Researcher: The target is a Sel1 repeat family protein from Bacteroidaceae, and the binder is a nanobody. Residues are numbered sequentially along each chain.
Target sequence: MADPQYQNQKAYEYGKALGLCGKGQAALVHGNYKEAFDAFEEAMKLENAEAMFFIGVCCELGMGVNVNHELAKECYSLGSQYGSINAKQAIERINQNGFWPATDQTRQNFRNALKMQIEIQGNAAMMNRNFNNSNQSNSTKDYGACPNCHGTGRCTMCAGRGEWKDNNGIYHDCSICHGGGQCPSCHGSGKLR
Starting nanobody: QVQLVESGGGLVQAGGSLRLSCAASGFTGYVWRMEWYRQAPGKEREGVAGIYNSGHGTRYADSVKGRFTISRDNAKNTVYLQMNSLKPEDTAVYYCNVPEWERITDPINYWGQGTQVTVSA
The structures and the changes in binding discussed here are all computed; none has been measured in a lab. The first substitution is in CDR3: R103H, arginine to histidine. How does that mutant compare?

Modeller: It is expected to be a weaker binder, so the working design stays as it was. There, R103 packs against the target's E41 and forms a salt bridge with it. H103 has no reliably predicted position. Histidine is mostly uncharged at neutral pH, so a weakened charge pairing with E41 is a plausible reason.

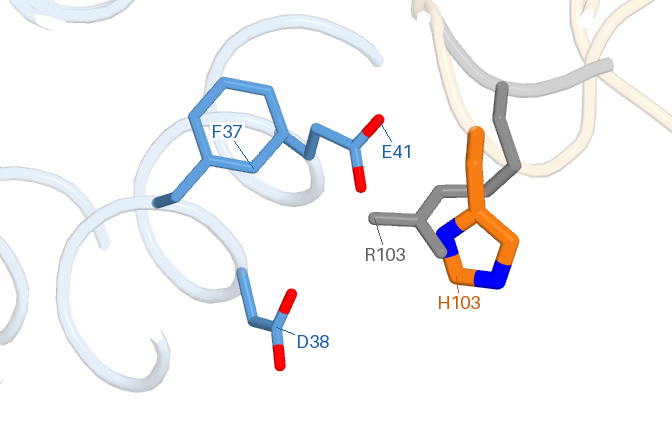
Close-up of R103H, with the old side chain in gray, the new one in orange and the target's F37, D38 and E41 in blue. In every panel, a dashed line is a polar contact in that particular model; the text follows the consensus of the predictions, so the two can differ.

Researcher: Next, two substitutions together: Y30E in CDR1 and T105I in CDR3. One adds a negative charge, the other a larger nonpolar side chain.

Modeller: Predicted binding is much weaker. In the working design, Y30 lies against the target's K45, and T105 sits against F37 and V65. Neither replacement is placed with confidence. Because the two changes came together, the loss can't be pinned on either one.

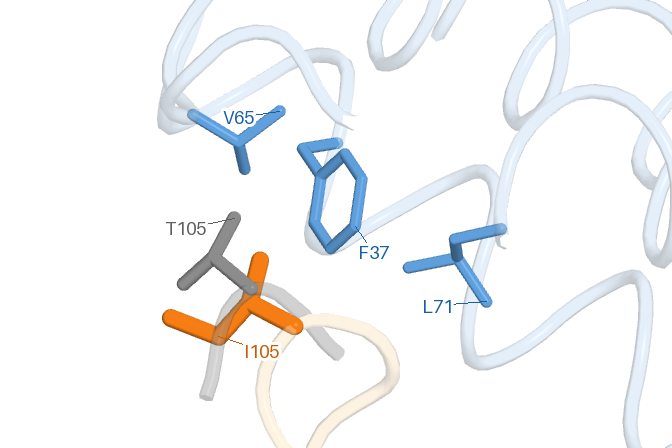
Close-up of T105I, with the target's F37, V65 and L71.

Researcher: What about S54G in CDR2, which removes a small polar side chain?

Modeller: Predicted binding is essentially unchanged, and the substitution isn't carried forward. S54 has no steady contact with the target, and neither does G54, which fits the flat result. Elsewhere, the binder's W101 picks up packing against the target's L71, with no evident benefit.

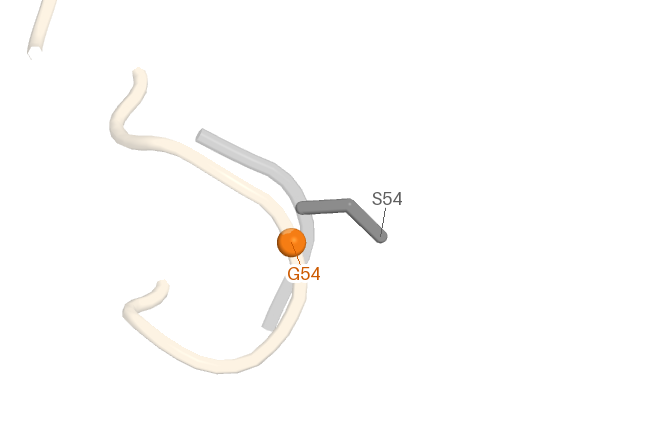
Close-up of S54G, with no target residue close enough to be drawn.

Researcher: Back to position 30, this time alone: Y30F keeps the aromatic ring but drops the hydroxyl.

Modeller: This mutant is probably a weaker binder by prediction, though that call is less certain than the others so far. F30 still packs on the target's K45, as Y30 does. The losses are in CDR3: I104 no longer packs on E41, and T105 lets go of F37 and V65. The contacts don't show why a change at position 30 would cause that.

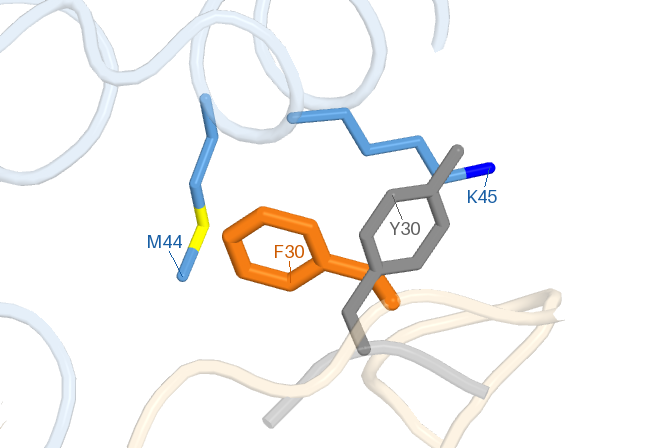
Close-up of Y30F, with the target's M44 and K45.

Researcher: And Y30R, which trades the ring for a long, positively charged chain?

Modeller: It is expected to be a weaker binder. Y30's packing on the target's K45 gives way to an arginine with no dependable position. Both arginine and lysine are positively charged, so repulsion may contribute, along with the loss of the aromatic ring.

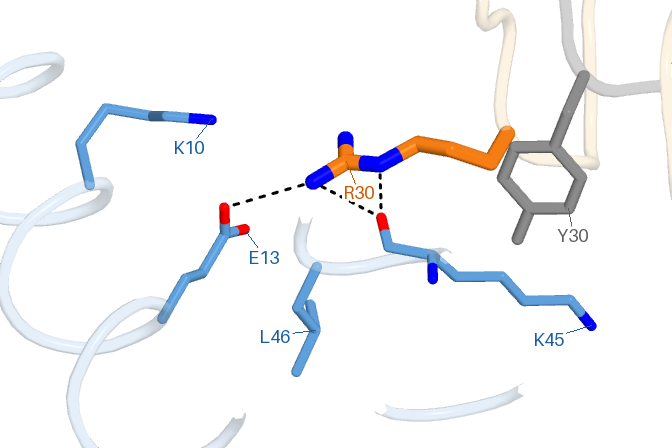
Close-up of Y30R, with the target's K10, E13, K45 and L46.

Researcher: In CDR2, consider N53S. Both residues are polar, but serine is shorter.

Modeller: Predicted binding is weaker. N53 hydrogen-bonds with the target's E47 and Y82 in the working design, while S53 can't be placed confidently. Serine could still form hydrogen bonds in principle, so its shorter reach is the likelier problem.

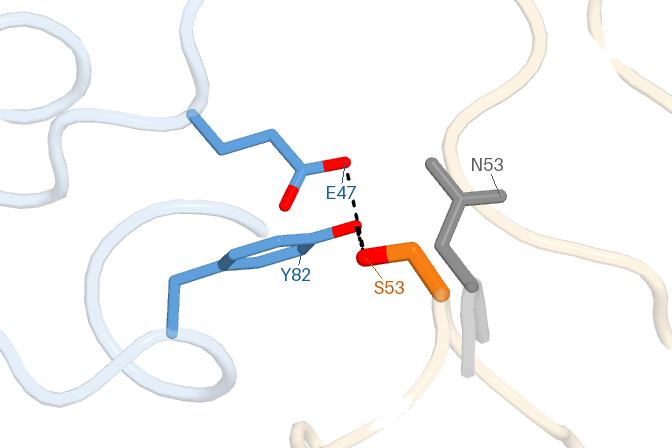
Close-up of N53S, with the target's E47 and Y82.

Researcher: Now I104T in CDR3, a nonpolar side chain swapped for a smaller, more polar one.

Modeller: The mutant is expected to be a much weaker binder. I104 packs against five target residues, F37, E41, M44, I55 and C75, and its backbone hydrogen-bonds to E41. T104 has no trustworthy pose. Threonine probably fills this mostly nonpolar pocket less well.

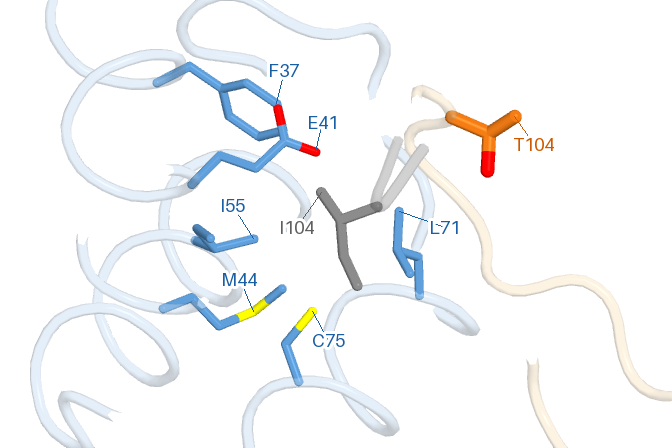
Close-up of I104T, the variant laid onto the earlier design's pose, with the target's F37, E41, M44, I55, L71 and C75.

Researcher: Does I104R fare differently? It is larger than isoleucine rather than smaller, and it carries a charge.

Modeller: No, predicted binding is again much weaker. The same isoleucine contacts are at stake, and R104 isn't confidently positioned either. Putting a positive charge among largely nonpolar target side chains is likely to be costly.

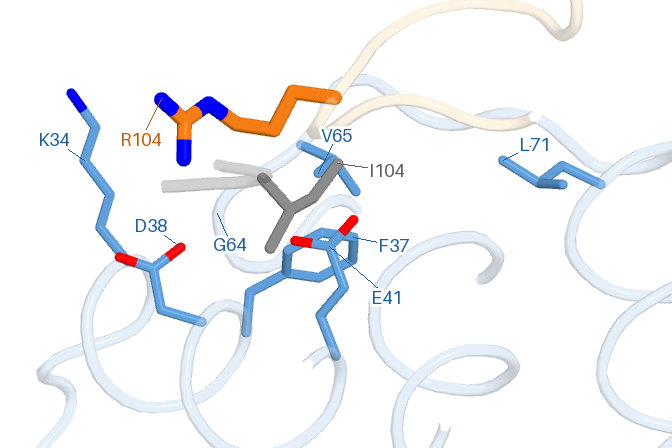
Close-up of I104R, with the target's K34, F37, D38, E41, G64, V65 and L71.

Researcher: At position 103 again, R103N gives a shorter side chain that is polar but uncharged.

Modeller: Much weaker binding is predicted. The working design has R103 packed on the target's E41 and paired with it in a salt bridge, whereas N103 finds no confident position. Asparagine has no charge to offer E41, which may explain part of the drop.

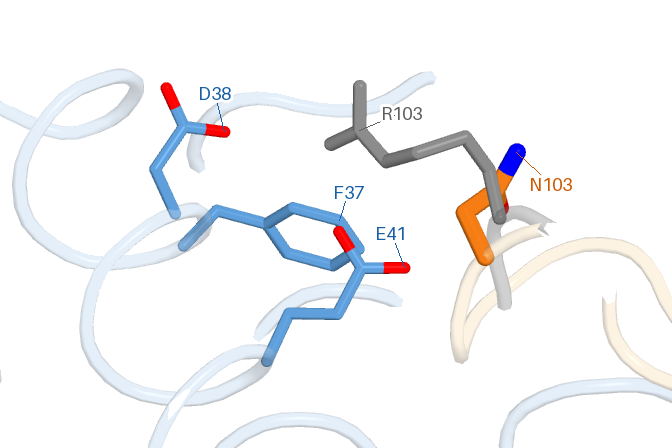
Close-up of R103N, the variant laid onto the earlier design's pose, with the target's F37, D38 and E41.

Researcher: Still in CDR3, what does P99V do?

Modeller: The mutant is expected to be a stronger binder, and P99V is carried into the working design. Neither P99 nor V99 steadily touches the target, so any effect is indirect. W32 now packs on the target's E74 and hydrogen-bonds with it, and Y52 gains a hydrogen bond to E74 too. In exchange, Y52 gives up packing on Q81, and I104 gives up packing on E41. The new polar contacts with E74 may outweigh those losses, but the model doesn't show how position 99 brings them about.

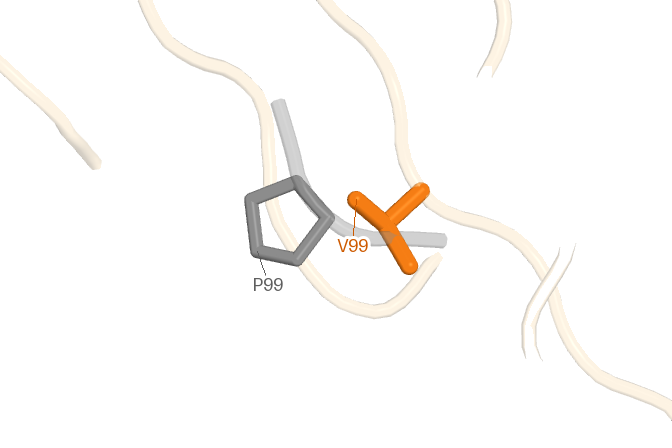
Close-up of P99V, with no target residue close enough to be drawn.

Researcher: With V99 in place, S54G can be asked again. Does the new background matter?

Modeller: It appears to: predicted binding is stronger, and G54 joins V99 in the working design. That isn't what the contacts at position 54 would suggest. With V99 present, S54 hydrogen-bonds with the target's E47 and Y82, and G54 keeps only marginal contact with them. W101 does gain packing on M44, but whether that accounts for the improvement is unclear.

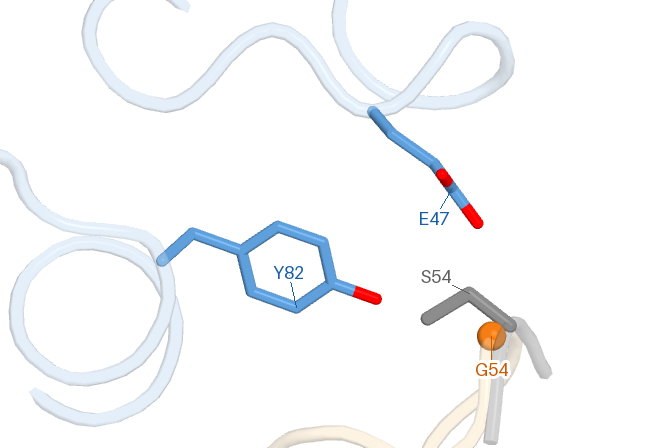
Close-up of S54G, with the target's E47 and Y82.

Researcher: Then a pair, Y30P in CDR1 with I108K in CDR3.

Modeller: This mutant is expected to be a much weaker binder. P30 keeps only slight contact with the target's K45, where Y30 packed well, and position 108 has no steady target contact before or after. W32 and Y52 lose their hydrogen bonds to E74, and Y52 its packing there. A new hydrogen bond from E102's backbone to K45 doesn't make up for this. The loss of the aromatic ring may matter, but the pairing leaves the blame unassigned.

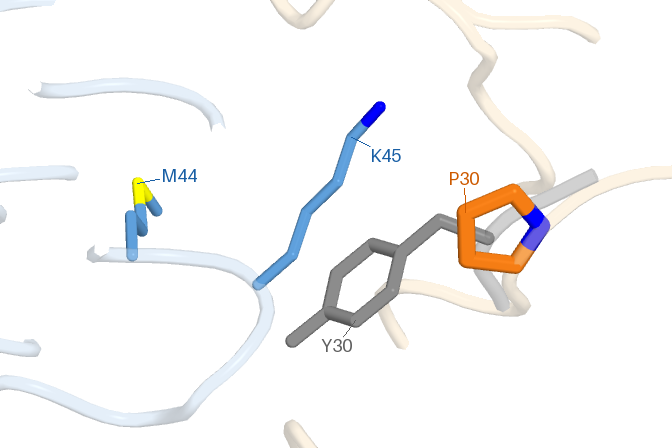
Close-up of Y30P, with the target's M44 and K45.

Researcher: In CDR2, Y52F takes away just a hydroxyl.

Modeller: Predicted binding is much weaker. Y52 hydrogen-bonds with the target's E74 and packs on both E74 and L78; F52 keeps only the packing on L78. W32 loses its contacts with E74 as well. Phenylalanine has no hydroxyl with which to replace the lost hydrogen bond, a likely part of the cost.

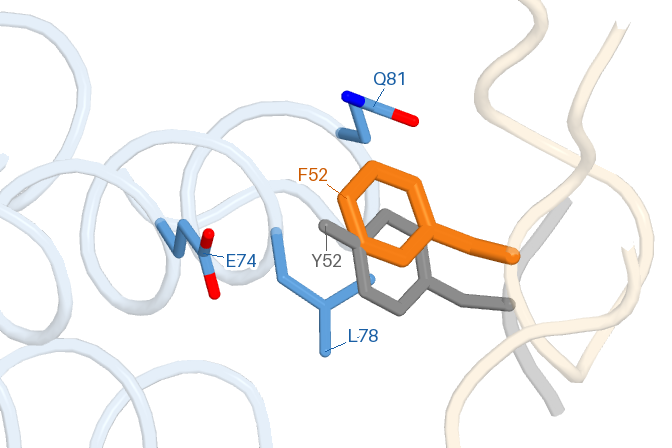
Close-up of Y52F, with the target's E74, L78 and Q81.

Researcher: And Y30K, a single substitution to a positively charged chain?

Modeller: It is expected to be a much weaker binder. K30 still packs on the target's K45, and E102's backbone gains a hydrogen bond to K45. Against that, W32 loses both its contacts with E74, and Y52 loses its packing there. Placing lysine against lysine brings like charges together, which probably hurts.

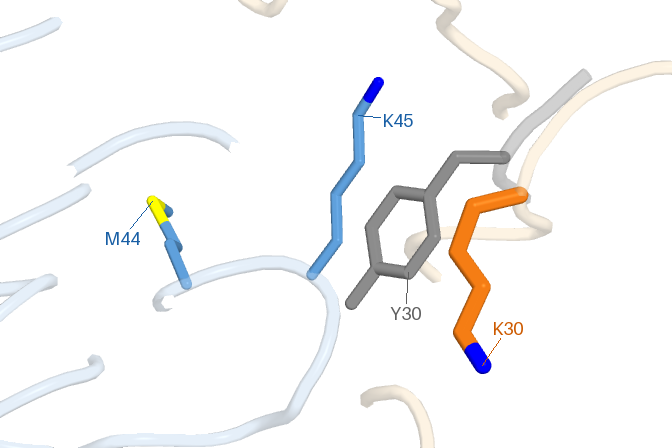
Close-up of Y30K, with the target's M44 and K45.

Researcher: Y30F returns, now combined with I51V in CDR2, a slight trim of a nonpolar side chain.

Modeller: Predicted binding is stronger, and both substitutions enter the working design alongside G54 and V99. F30 packs on the target's K45 just as Y30 did, and position 51 has no steady target contact either way. The visible gain is a salt bridge between R59 and E74, an attraction between opposite charges. Which substitution deserves the credit can't be separated.

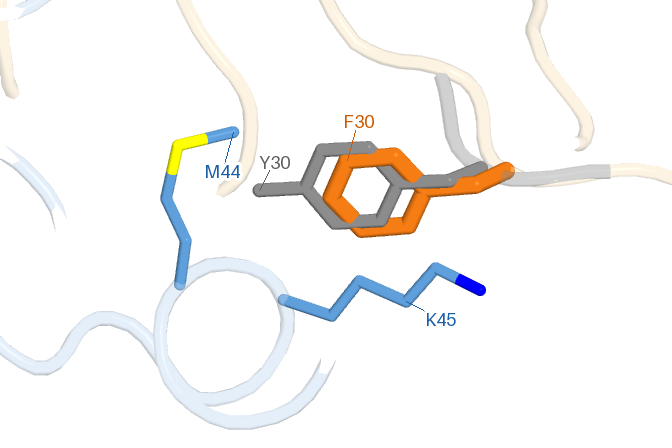
Close-up of Y30F, with the target's M44 and K45.

Researcher: From there, F30M and R103L together replace a ring and a charge with flexible and branched nonpolar chains.

Modeller: The mutant is expected to be a much weaker binder. F30 had packed on the target's K45. R103 had salt bridges with D38 and E41 and packed on E41, despite sitting near the like-charged K34. Neither new side chain has a confident pose. Leucine can't form those salt bridges, but the individual shares of the loss are unknown.

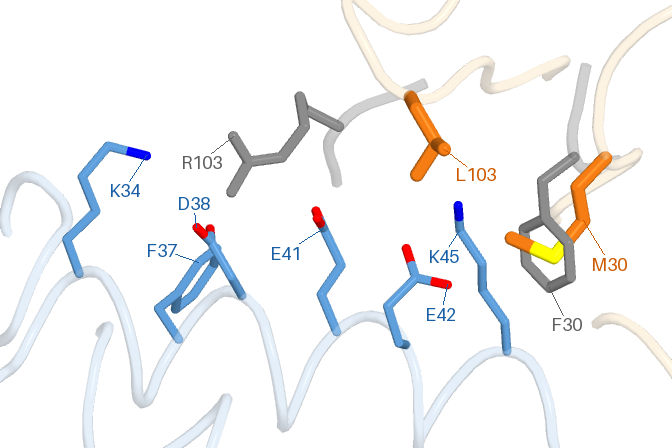
Close-up of F30M and R103L, the variant laid onto the earlier design's pose, with the target's K34, F37, D38, E41, E42 and K45.

Researcher: What if Y52 becomes asparagine, Y52N, polar but much smaller and not aromatic?

Modeller: Predicted binding is much weaker. Y52's hydrogen bond to the target's E74 and its packing on E74 and L78 disappear, leaving N52 with marginal contact to Q81. The damage spreads: T58's backbone hydrogen bond to Q81, R59's salt bridge with E74 and T105's packing on V65 are all lost. E102's backbone gains a hydrogen bond to K45. Asparagine is probably too small to replace the tyrosine ring.

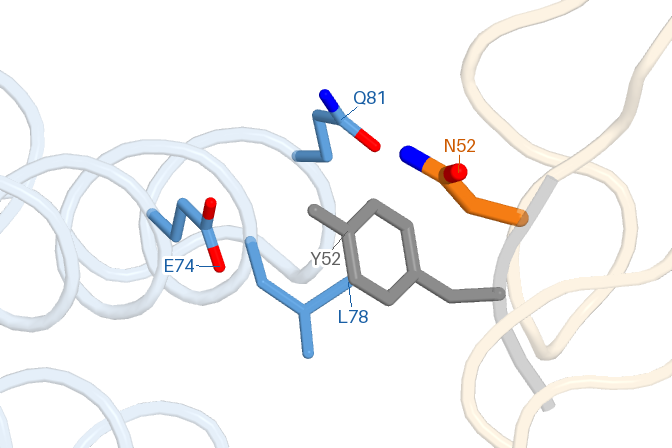
Close-up of Y52N, with the target's E74, L78 and Q81.

Researcher: And R103S, a small, uncharged polar residue in place of the arginine?

Modeller: Predicted binding is about the same, so R103 stays. The salt bridges with the target's D38 and E41 go, and S103 hydrogen-bonds with E41 instead. That bond, together with relief from nearby K34, may offset the lost charge pairing.

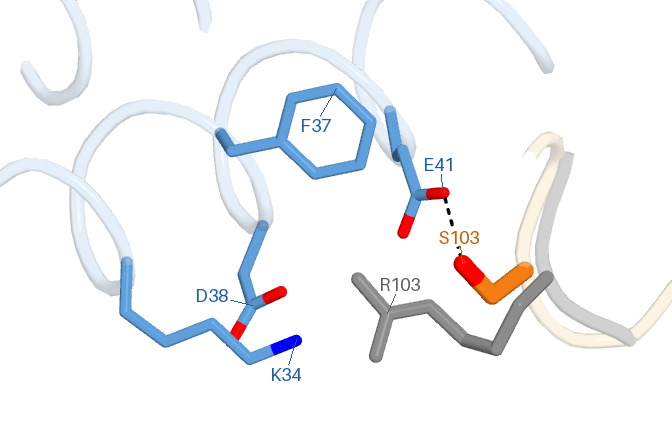
Close-up of R103S, with the target's K34, F37, D38 and E41.

Researcher: Which design comes out best overall?

Modeller: The one carrying Y30F, I51V, S54G and P99V. It is expected to be a much stronger binder than the starting nanobody, though its modelled interface is only moderately confident.
Final design: QVQLVESGGGLVQAGGSLRLSCAASGFTGFVWRMEWYRQAPGKEREGVAGVYNGGHGTRYADSVKGRFTISRDNAKNTVYLQMNSLKPEDTAVYYCNVVEWERITDPINYWGQGTQVTVSA

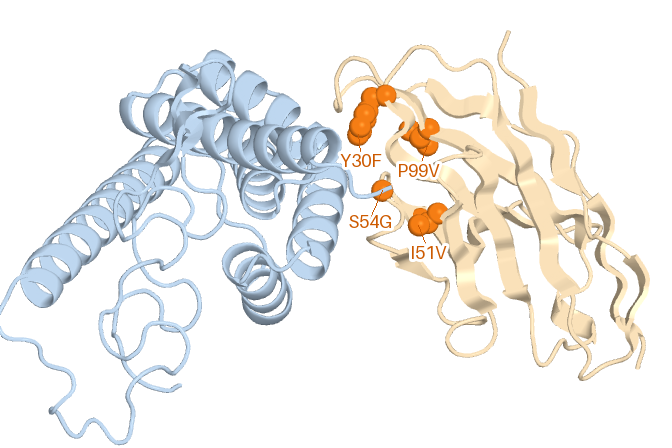
The whole final complex, with the target in pale blue, the binder in pale orange and the side chains that differ from the start as orange spheres.

Researcher: What, then, does this target want from a binder?

Modeller: The predictions favor a nonpolar side chain at position 104, set among the target's F37, M44 and L71. Isoleucine serves there, while threonine and arginine both look costly. Position 52 favors tyrosine, whose ring packs on L78 and whose hydroxyl suits E74; neither phenylalanine nor asparagine is an adequate substitute.

Position 30, against K45, favors an aromatic ring. Lysine and arginine are best avoided there. Glutamate, proline and methionine also did poorly, but only alongside other changes. Phenylalanine looks good with I51V in the later design, yet probably slightly unfavorable alone in the starting one.

At position 53, asparagine is favored over serine. At 103, arginine suits acidic D38 and E41, and histidine and asparagine looked worse in the starting design. Serine held its own in the later one, so the charge is helpful rather than clearly essential.

Positions 54 and 99 teach caution. Valine at 99 helps without touching the target, and glycine at 54 helps only once that valine is present. A substitution's predicted value depends on the design around it, so a neutral result can merit a second look after the background changes.